# Design review: a nanobody against dynein light chain

The target was dynein light chain from leotiomyceta.

Target sequence: MADKGSAEAPREAKLEAQIKSADMTDDMQQEVIEVAQEAMGRFTIEKDIAQQIKKTFDERKGPTWHCIVGRNFGSFVTHETKHFIYFYLGHCAILLFKTQ

Starting nanobody (VHH), numbered sequentially along the chain: EVQLLESGGGEVQPGGSLRLSCAASGFTLDNRFLHWYRQAPGKQREWVSTIWRDDDTSYASSVKGRFTISRDNAKNTLYLQMSSLRAEDTAVYYCAKLMKNKETWVFKLYWGQGTLVTVKP

Predicted starting complex, target first:
Amino acid sequence: MADKGSAEAPREAKLEAQIKSADMTDDMQQEVIEVAQEAMGRFTIEKDIAQQIKKTFDERKGPTWHCIVGRNFGSFVTHETKHFIYFYLGHCAILLFKTQ
Amino acid sequence: EVQLLESGGGEVQPGGSLRLSCAASGFTLDNRFLHWYRQAPGKQREWVSTIWRDDDTSYASSVKGRFTISRDNAKNTLYLQMSSLRAEDTAVYYCAKLMKNKETWVFKLYWGQGTLVTVKP
């Protein structure tokens, strides 16, 4: 069911992203943040946000991407060089990385 | 060094049309995401439209079907074609680009000075 309460225009805080850790070009970091902002505008459930980001990157950049969206989590992963980012966007922490 | 300069605003009657331009300088055409935002007096700035590197486009529901975003990469210029204008479209219109602050690692939207569109009641 579409969440009509989530159709509100993005607030200024959702337009700022704090990169916490990245092994990724600045251009790709920008693309990740744009895709994540759009996903958060469409979905409110964290797993749906993660699914949308992962699917977008699999389609655009080739498989295999993995995405985790939450508020507070630890992680340690192995990733393909230049294909890892961890950032805050609004109240979400978002991890996105690629594996072969 | 990055500059965004909007133009093309003015007064128009309801149902009329305007084309806004945003001349970009200080960065190459490898920037793939550009936005239009607008701010009516006393209101928060709101998203209007986005164009992506593959010319995929998206629109706020309030303007879909009436506004068309486009760009001319040779002129490094973003456009917003507005039609069927209504009084509620009265606002200062901004083009915007997401940029990284290299010291803080924060990505934040940057916008130009804006161009005023007034749709007379």

All structures and binding outcomes here were computed predictions, not experimental measurements.

## 1. L109Y

L109Y changed a CDR3 leucine whose contacts were unknown, since the starting nanobody could not be placed reliably on the target. Predicted binding improved, and this mutant became the incumbent, the best design so far. Y109 lay against target K14 and E34 and hydrogen-bonded to E34. A ring bearing a hydroxyl probably offered an anchor that leucine could not.

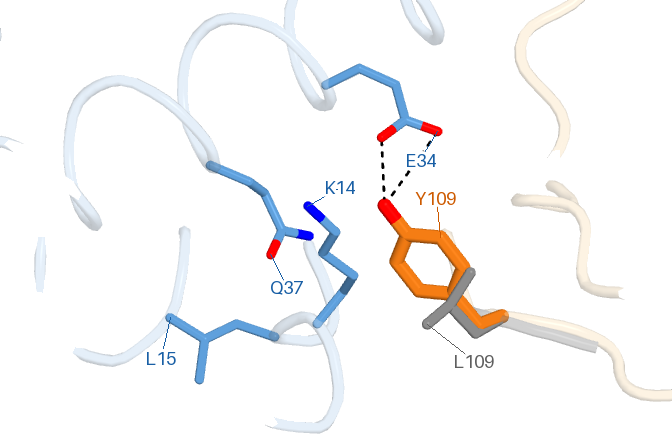
L109Y, with the old side chain in gray, the new one in orange, and target K14, L15, E34 and Q37 in blue. The close-ups each come from a single predicted structure, whose polar contacts are dashed; the text counts only contacts that most of the models share.

## 2. K108N

K108N replaced a CDR3 lysine that rested on target E16 and formed a salt bridge with it. The mutation strongly disfavored predicted binding and was dropped. The mutant had no dependable pose, so the interface may have relied on that charge pair at this stage.

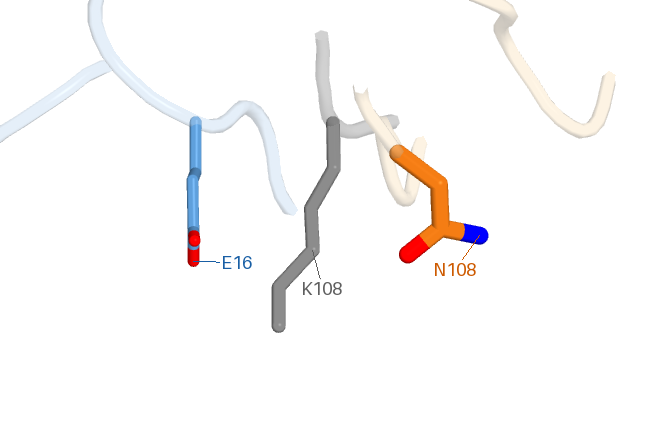
K108N beside target E16, with the mutant laid onto the earlier design's pose.

## 3. L98I

L98I altered a CDR3 leucine seated against Q30, I33 and E34 on a target helix. Predicted association was heavily disfavored relative to the incumbent, and L98 stayed. No reliable complex emerged. Isoleucine is similarly hydrophobic but branches nearer the backbone, which suggested that shape mattered here.

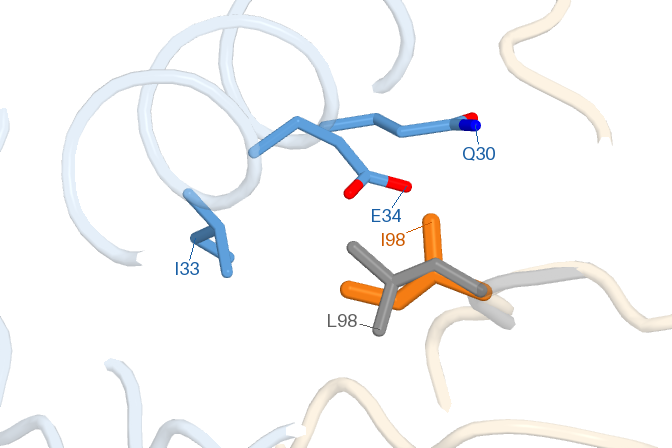
L98I near target Q30, I33 and E34, with the mutant laid onto the earlier design's pose.

## 4. W105N+V106T

In CDR3, W105 touched target I19 and made backbone hydrogen bonds with Q18 and I19, while V106 touched target E16. When W105N+V106T was introduced, modelled binding improved, and both mutations were kept.

N105 preserved the tryptophan's contacts and added a side-chain hydrogen bond to the target's I19 backbone, while T106 reached both E16 and Q18. Elsewhere, binder Y37 engaged target K14, binder K100 met target D26, and binder K108 lost its salt bridge. Small polar residues may have suited this exposed target strand, though neither mutation could be credited alone.

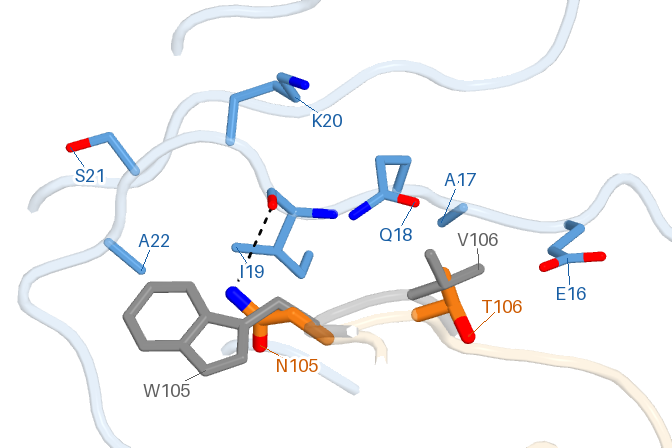
W105N+V106T along target residues E16 to A22.

## 5. K108N

K108N was tried on the new incumbent, where the lysine only grazed target E16. Predicted binding was reduced, so K108 remained. N108 packed against E16, binder R32 formed a salt bridge with target D27, binder W52 met target R60, and binder W111 moved from target K14 to A13. These contacts did not explain the decline.

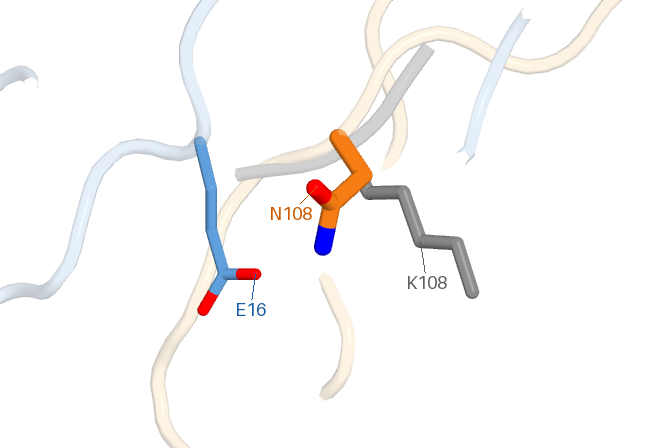
K108N beside target E16, with the old binder laid onto the new pose.

## 6. F33S

F33S removed a CDR1 ring that lay across Q30, E31 and E34 of the target helix. The mutation favored predicted binding and was carried forward.

S33 hydrogen-bonded to target E34 and the nanobody shifted, bringing its H35, W47 and W52 against target E34, E38 and V35, respectively. Binder Y37 and Y109 let go of target K14. A small hydroxyl-bearing residue probably suited the glutamate while letting its neighbors settle onto the helix.

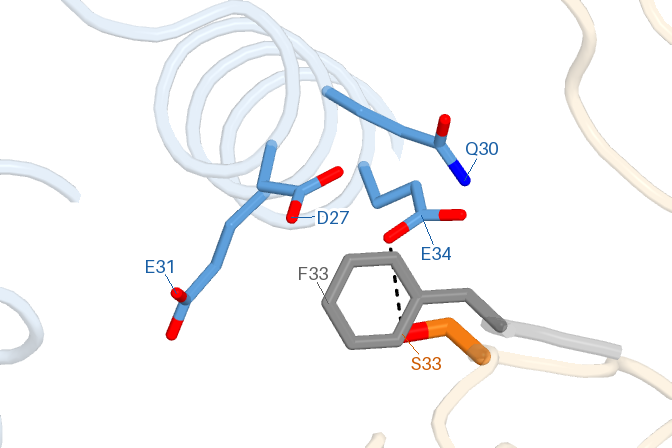
F33S with target D27, Q30, E31 and E34.

## 7. F107W

F107W enlarged a CDR3 ring nestled among target I19, Q29, Q30 and I33, at a position whose backbone paired with target A17. Predicted association was strongly disfavored relative to the incumbent, which kept F107.

W107 retained those contacts, reached target D26 and hydrogen-bonded to Q29. However, the pose moved and binder K102 lost its salt bridge to target D26. The larger ring may have fitted only by displacing the nanobody.

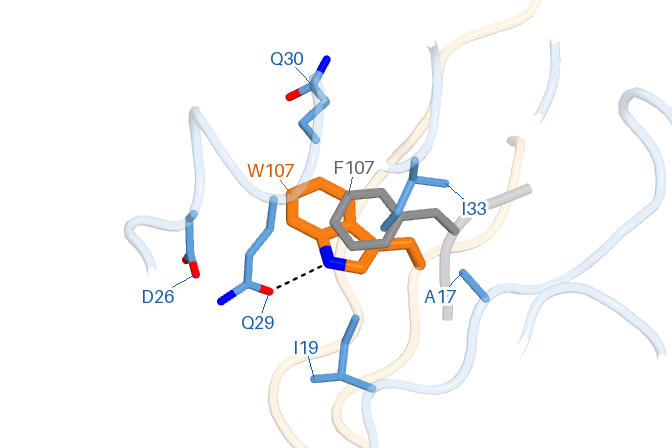
F107W among target A17, I19, D26, Q29, Q30 and I33.

## 8. T106I+F107W

Binder T106 touched target E16 and Q18, while F107 spanned the target's strand and helix. With T106I+F107W introduced, modelled binding declined sharply, and neither mutation was kept. The mutant could not be positioned with confidence. F107W had already been damaging alone, so the effect of T106I remained unclear.

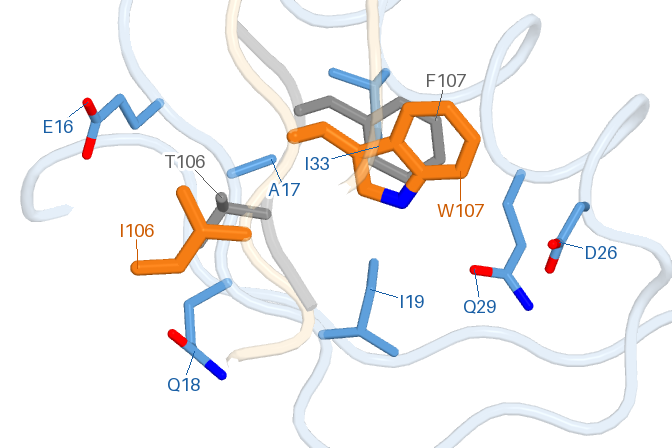
T106I+F107W with target E16 to I19, D26, Q29 and I33.

## 9. S58T

S58T added a methyl group to a CDR2 serine that only brushed target E38 and R60. Predicted binding improved, making this mutant the incumbent. T58 hydrogen-bonded to target E38, although binder T106 lost contact with target E16. Threonine's branch may have held the hydroxyl toward the carboxylate.

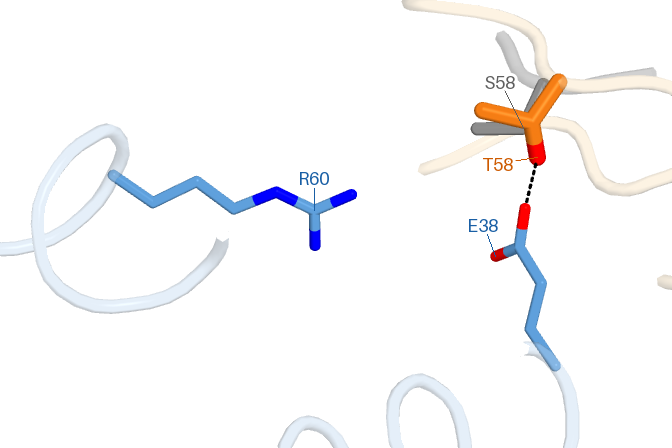
S58T beside target E38 and R60.

## 10. K108N

K108N was applied again, with the lysine now resting against target E16. It had a roughly neutral influence on predicted binding, and the incumbent stood. N108 also rested on E16. Binder T58 and T106 gained packing with target E38 and E16, respectively, while binder K102 lost its salt bridge to target D26. These changes may have cancelled out.

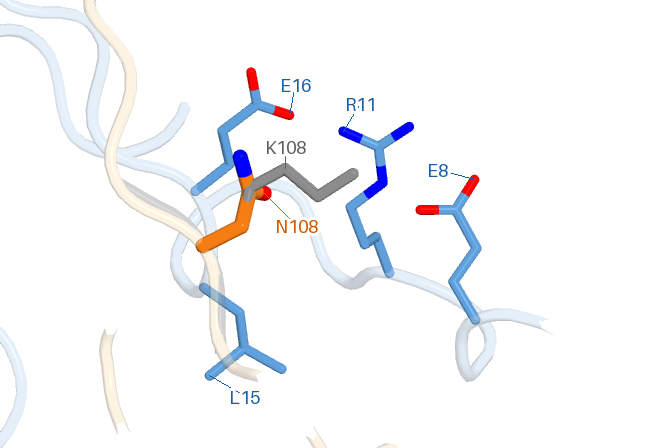
K108N with target E8, R11, L15 and E16.

## 11. R53K+K108N

R53K+K108N changed a CDR2 arginine salt-bridged to target D27, along with the lysine lying on target E16. Predicted association was favored over the incumbent, and both mutations were adopted.

K53 scarcely reached D27, while N108 packed against E16 and hydrogen-bonded to it. The previous mutant's other gains and loss recurred, and binder T104 and N105 lost backbone hydrogen bonds to target Q18. Since K108N alone had been neutral, R53K apparently contributed, by itself or through the pairing. The contacts did not show how.

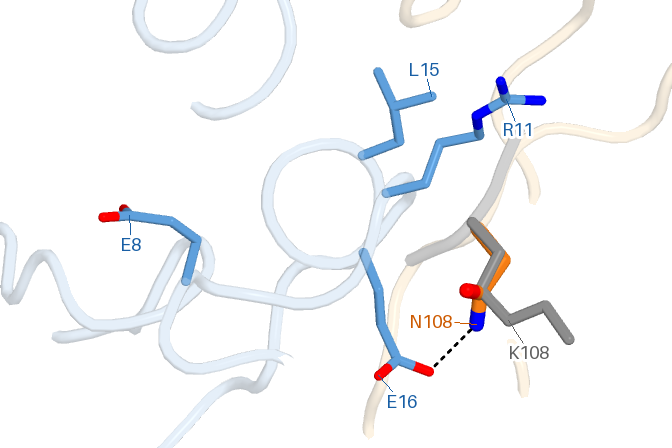
The K108N mutation with target E8, R11, L15 and E16.

## 12. H35N+W52Y

H35 in CDR1 packed and hydrogen-bonded with target E34, and W52 in CDR2 covered target E34, V35 and R60. When H35N+W52Y was introduced, computed binding declined steeply, and the pair was discarded.

N35 hardly reached E34, Y52 only skimmed E34 and R60, and binder Y37 left target L15. A salt bridge from binder K53 to target D27 and restored backbone bonds to target Q18 did not compensate. The smaller side chains probably left the helix poorly covered, though their effects could not be separated.

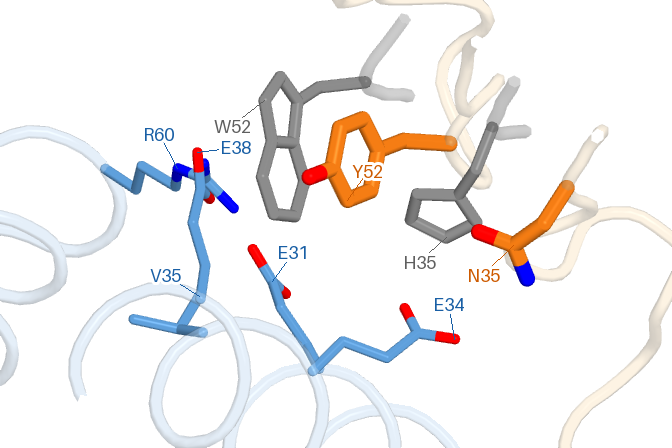
H35N+W52Y with target E31, E34, V35, E38 and R60.

## 13. N108R

N108R put a positive charge where the binder's asparagine touched and hydrogen-bonded to target E16. Predicted binding was reduced, and N108 stayed. R108 formed a salt bridge with E16, and binder T104 and N105 regained their backbone bonds to target Q18. The contacts left the decline unexplained, but complementary charge was evidently no guarantee of a gain.

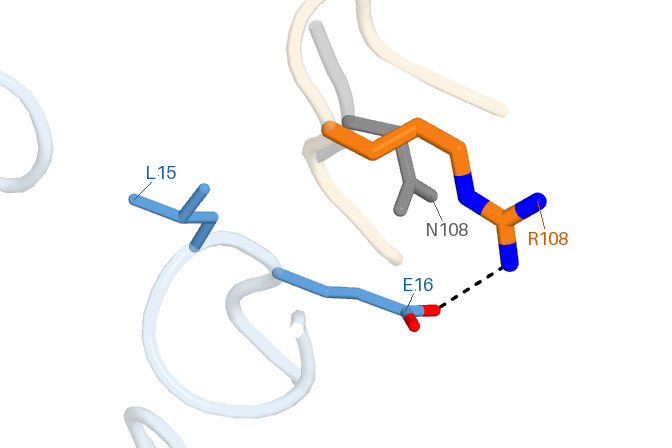
N108R beside target L15 and E16.

## 14. L98R+T106L

L98R+T106L replaced the leucine against target Q30, I33 and E34 and the threonine against target E16 and Q18. The pair strongly disfavored predicted binding and was not retained. No trustworthy pose was found. Forcing a long, charged side chain against the helix was a plausible cause, but T106L may have contributed too.

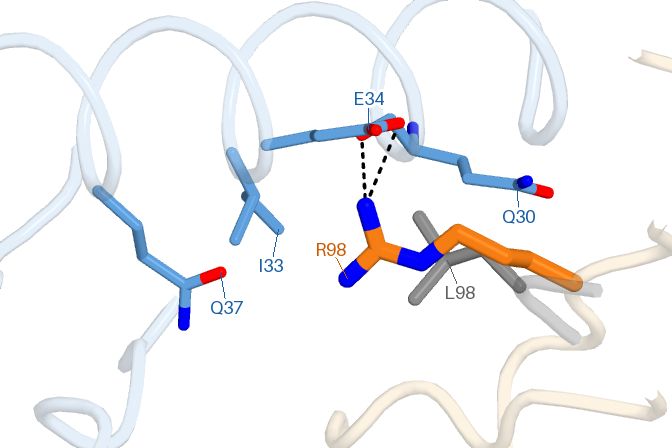
L98R with target Q30, I33, E34 and Q37.

## 15. S33G

S33G removed the CDR1 serine side chain that hydrogen-bonded to target E34. Modelled association fell far below that of the incumbent, which kept S33. The nanobody no longer had a well-defined placement. Small size alone therefore seemed insufficient: the hydroxyl probably mattered, and glycine may also have loosened the loop.

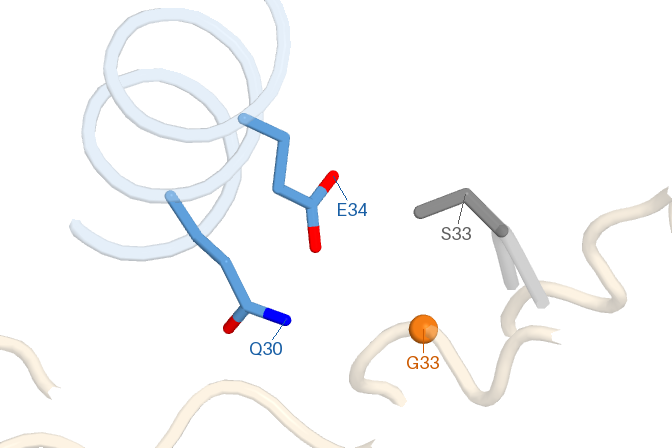
S33G beside target Q30 and E34.

## 16. L98N

L98N placed a polar amide where the binder's leucine met target Q30, I33 and E34. On its introduction, predicted binding declined greatly, and L98 was retained. Like the other mutants at this position, it gave no reliable complex. The site appeared to need both leucine's hydrophobicity and its shape.

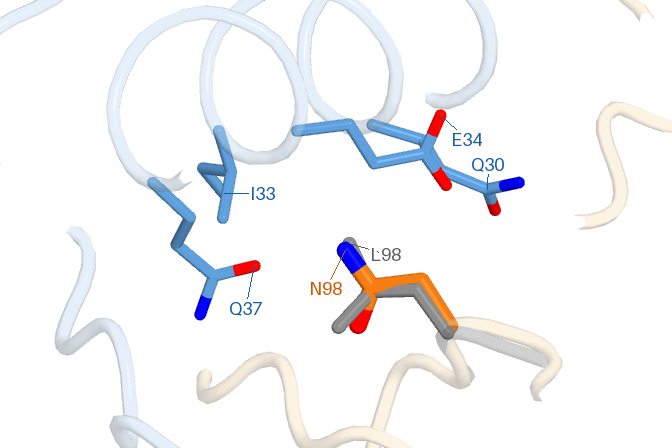
L98N with target Q30, I33, E34 and Q37.

## 17. T58N+K100N

T58N+K100N changed the CDR2 threonine hydrogen-bonded to target E38 and a CDR3 lysine salt-bridged to target D26. Predicted binding was greatly reduced, and the incumbent stood. The pose was too uncertain to read contacts from. Disturbing anchors at both ends of the helix may have been responsible, but neither mutation was tested alone.

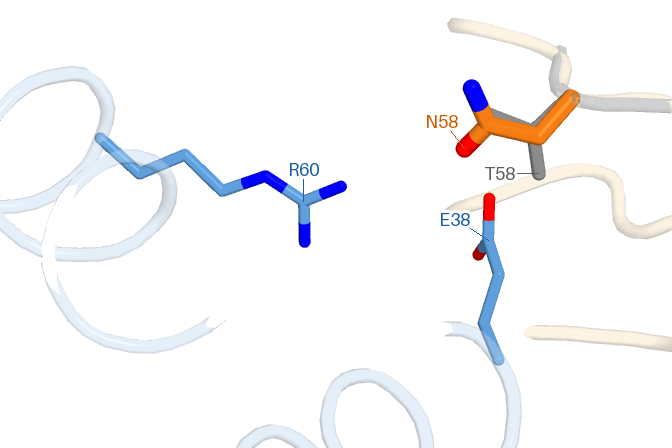
T58N near target E38 and R60, with the mutant laid onto the earlier design's pose.

## The best design and what the target wanted

The best design was mutant 11, carrying F33S+R53K+S58T+W105N+V106T+K108N+L109Y. Its predicted binding was far better than the starting nanobody's, and its interface was modelled with confidence.

Final sequence: EVQLLESGGGEVQPGGSLRLSCAASGFTLDNRSLHWYRQAPGKQREWVSTIWKDDDTTYASSVKGRFTISRDNAKNTLYLQMSSLRAEDTAVYYCAKLMKNKETNTFNYYWGQGTLVTVKP

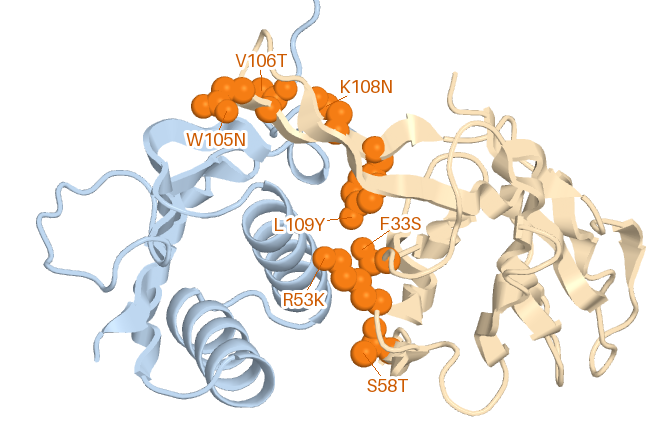
The final complex, with the target in pale blue, the binder in pale orange, and side chains that differ from the start as orange spheres.

Along the target helix, the predictions favored polar partners for the acidic residues: binder S33 and H35 for E34, T58 for E38, and K100 for D26. They also favored closely fitted hydrophobic side chains, with binder L98 and F107 around target Q30 and I33, and binder W52 over target E34, V35 and R60.

Along the target strand, the favored design paired the backbones of binder N105 and F107 with target I19 and A17, and set the compact polar side chains of T106 and N108 against target E16. Binder Y109 ended up offering its ring to target L15 and a hydrogen bond to Q37. The nanobody's framework completed the interface, with Y37 and W111 on target L15, Q44 on target R11, and W47 on target E38.

In the binder, the predictions argued against replacing L98, enlarging F107 to tryptophan, or using glycine at 33 or arginine at 108. H35N+W52Y and T58N+K100N were disfavored as pairs. Added contacts did not reliably improve predicted binding, and K108N ranged from very harmful to part of an improvement, so its value depended on the design around it.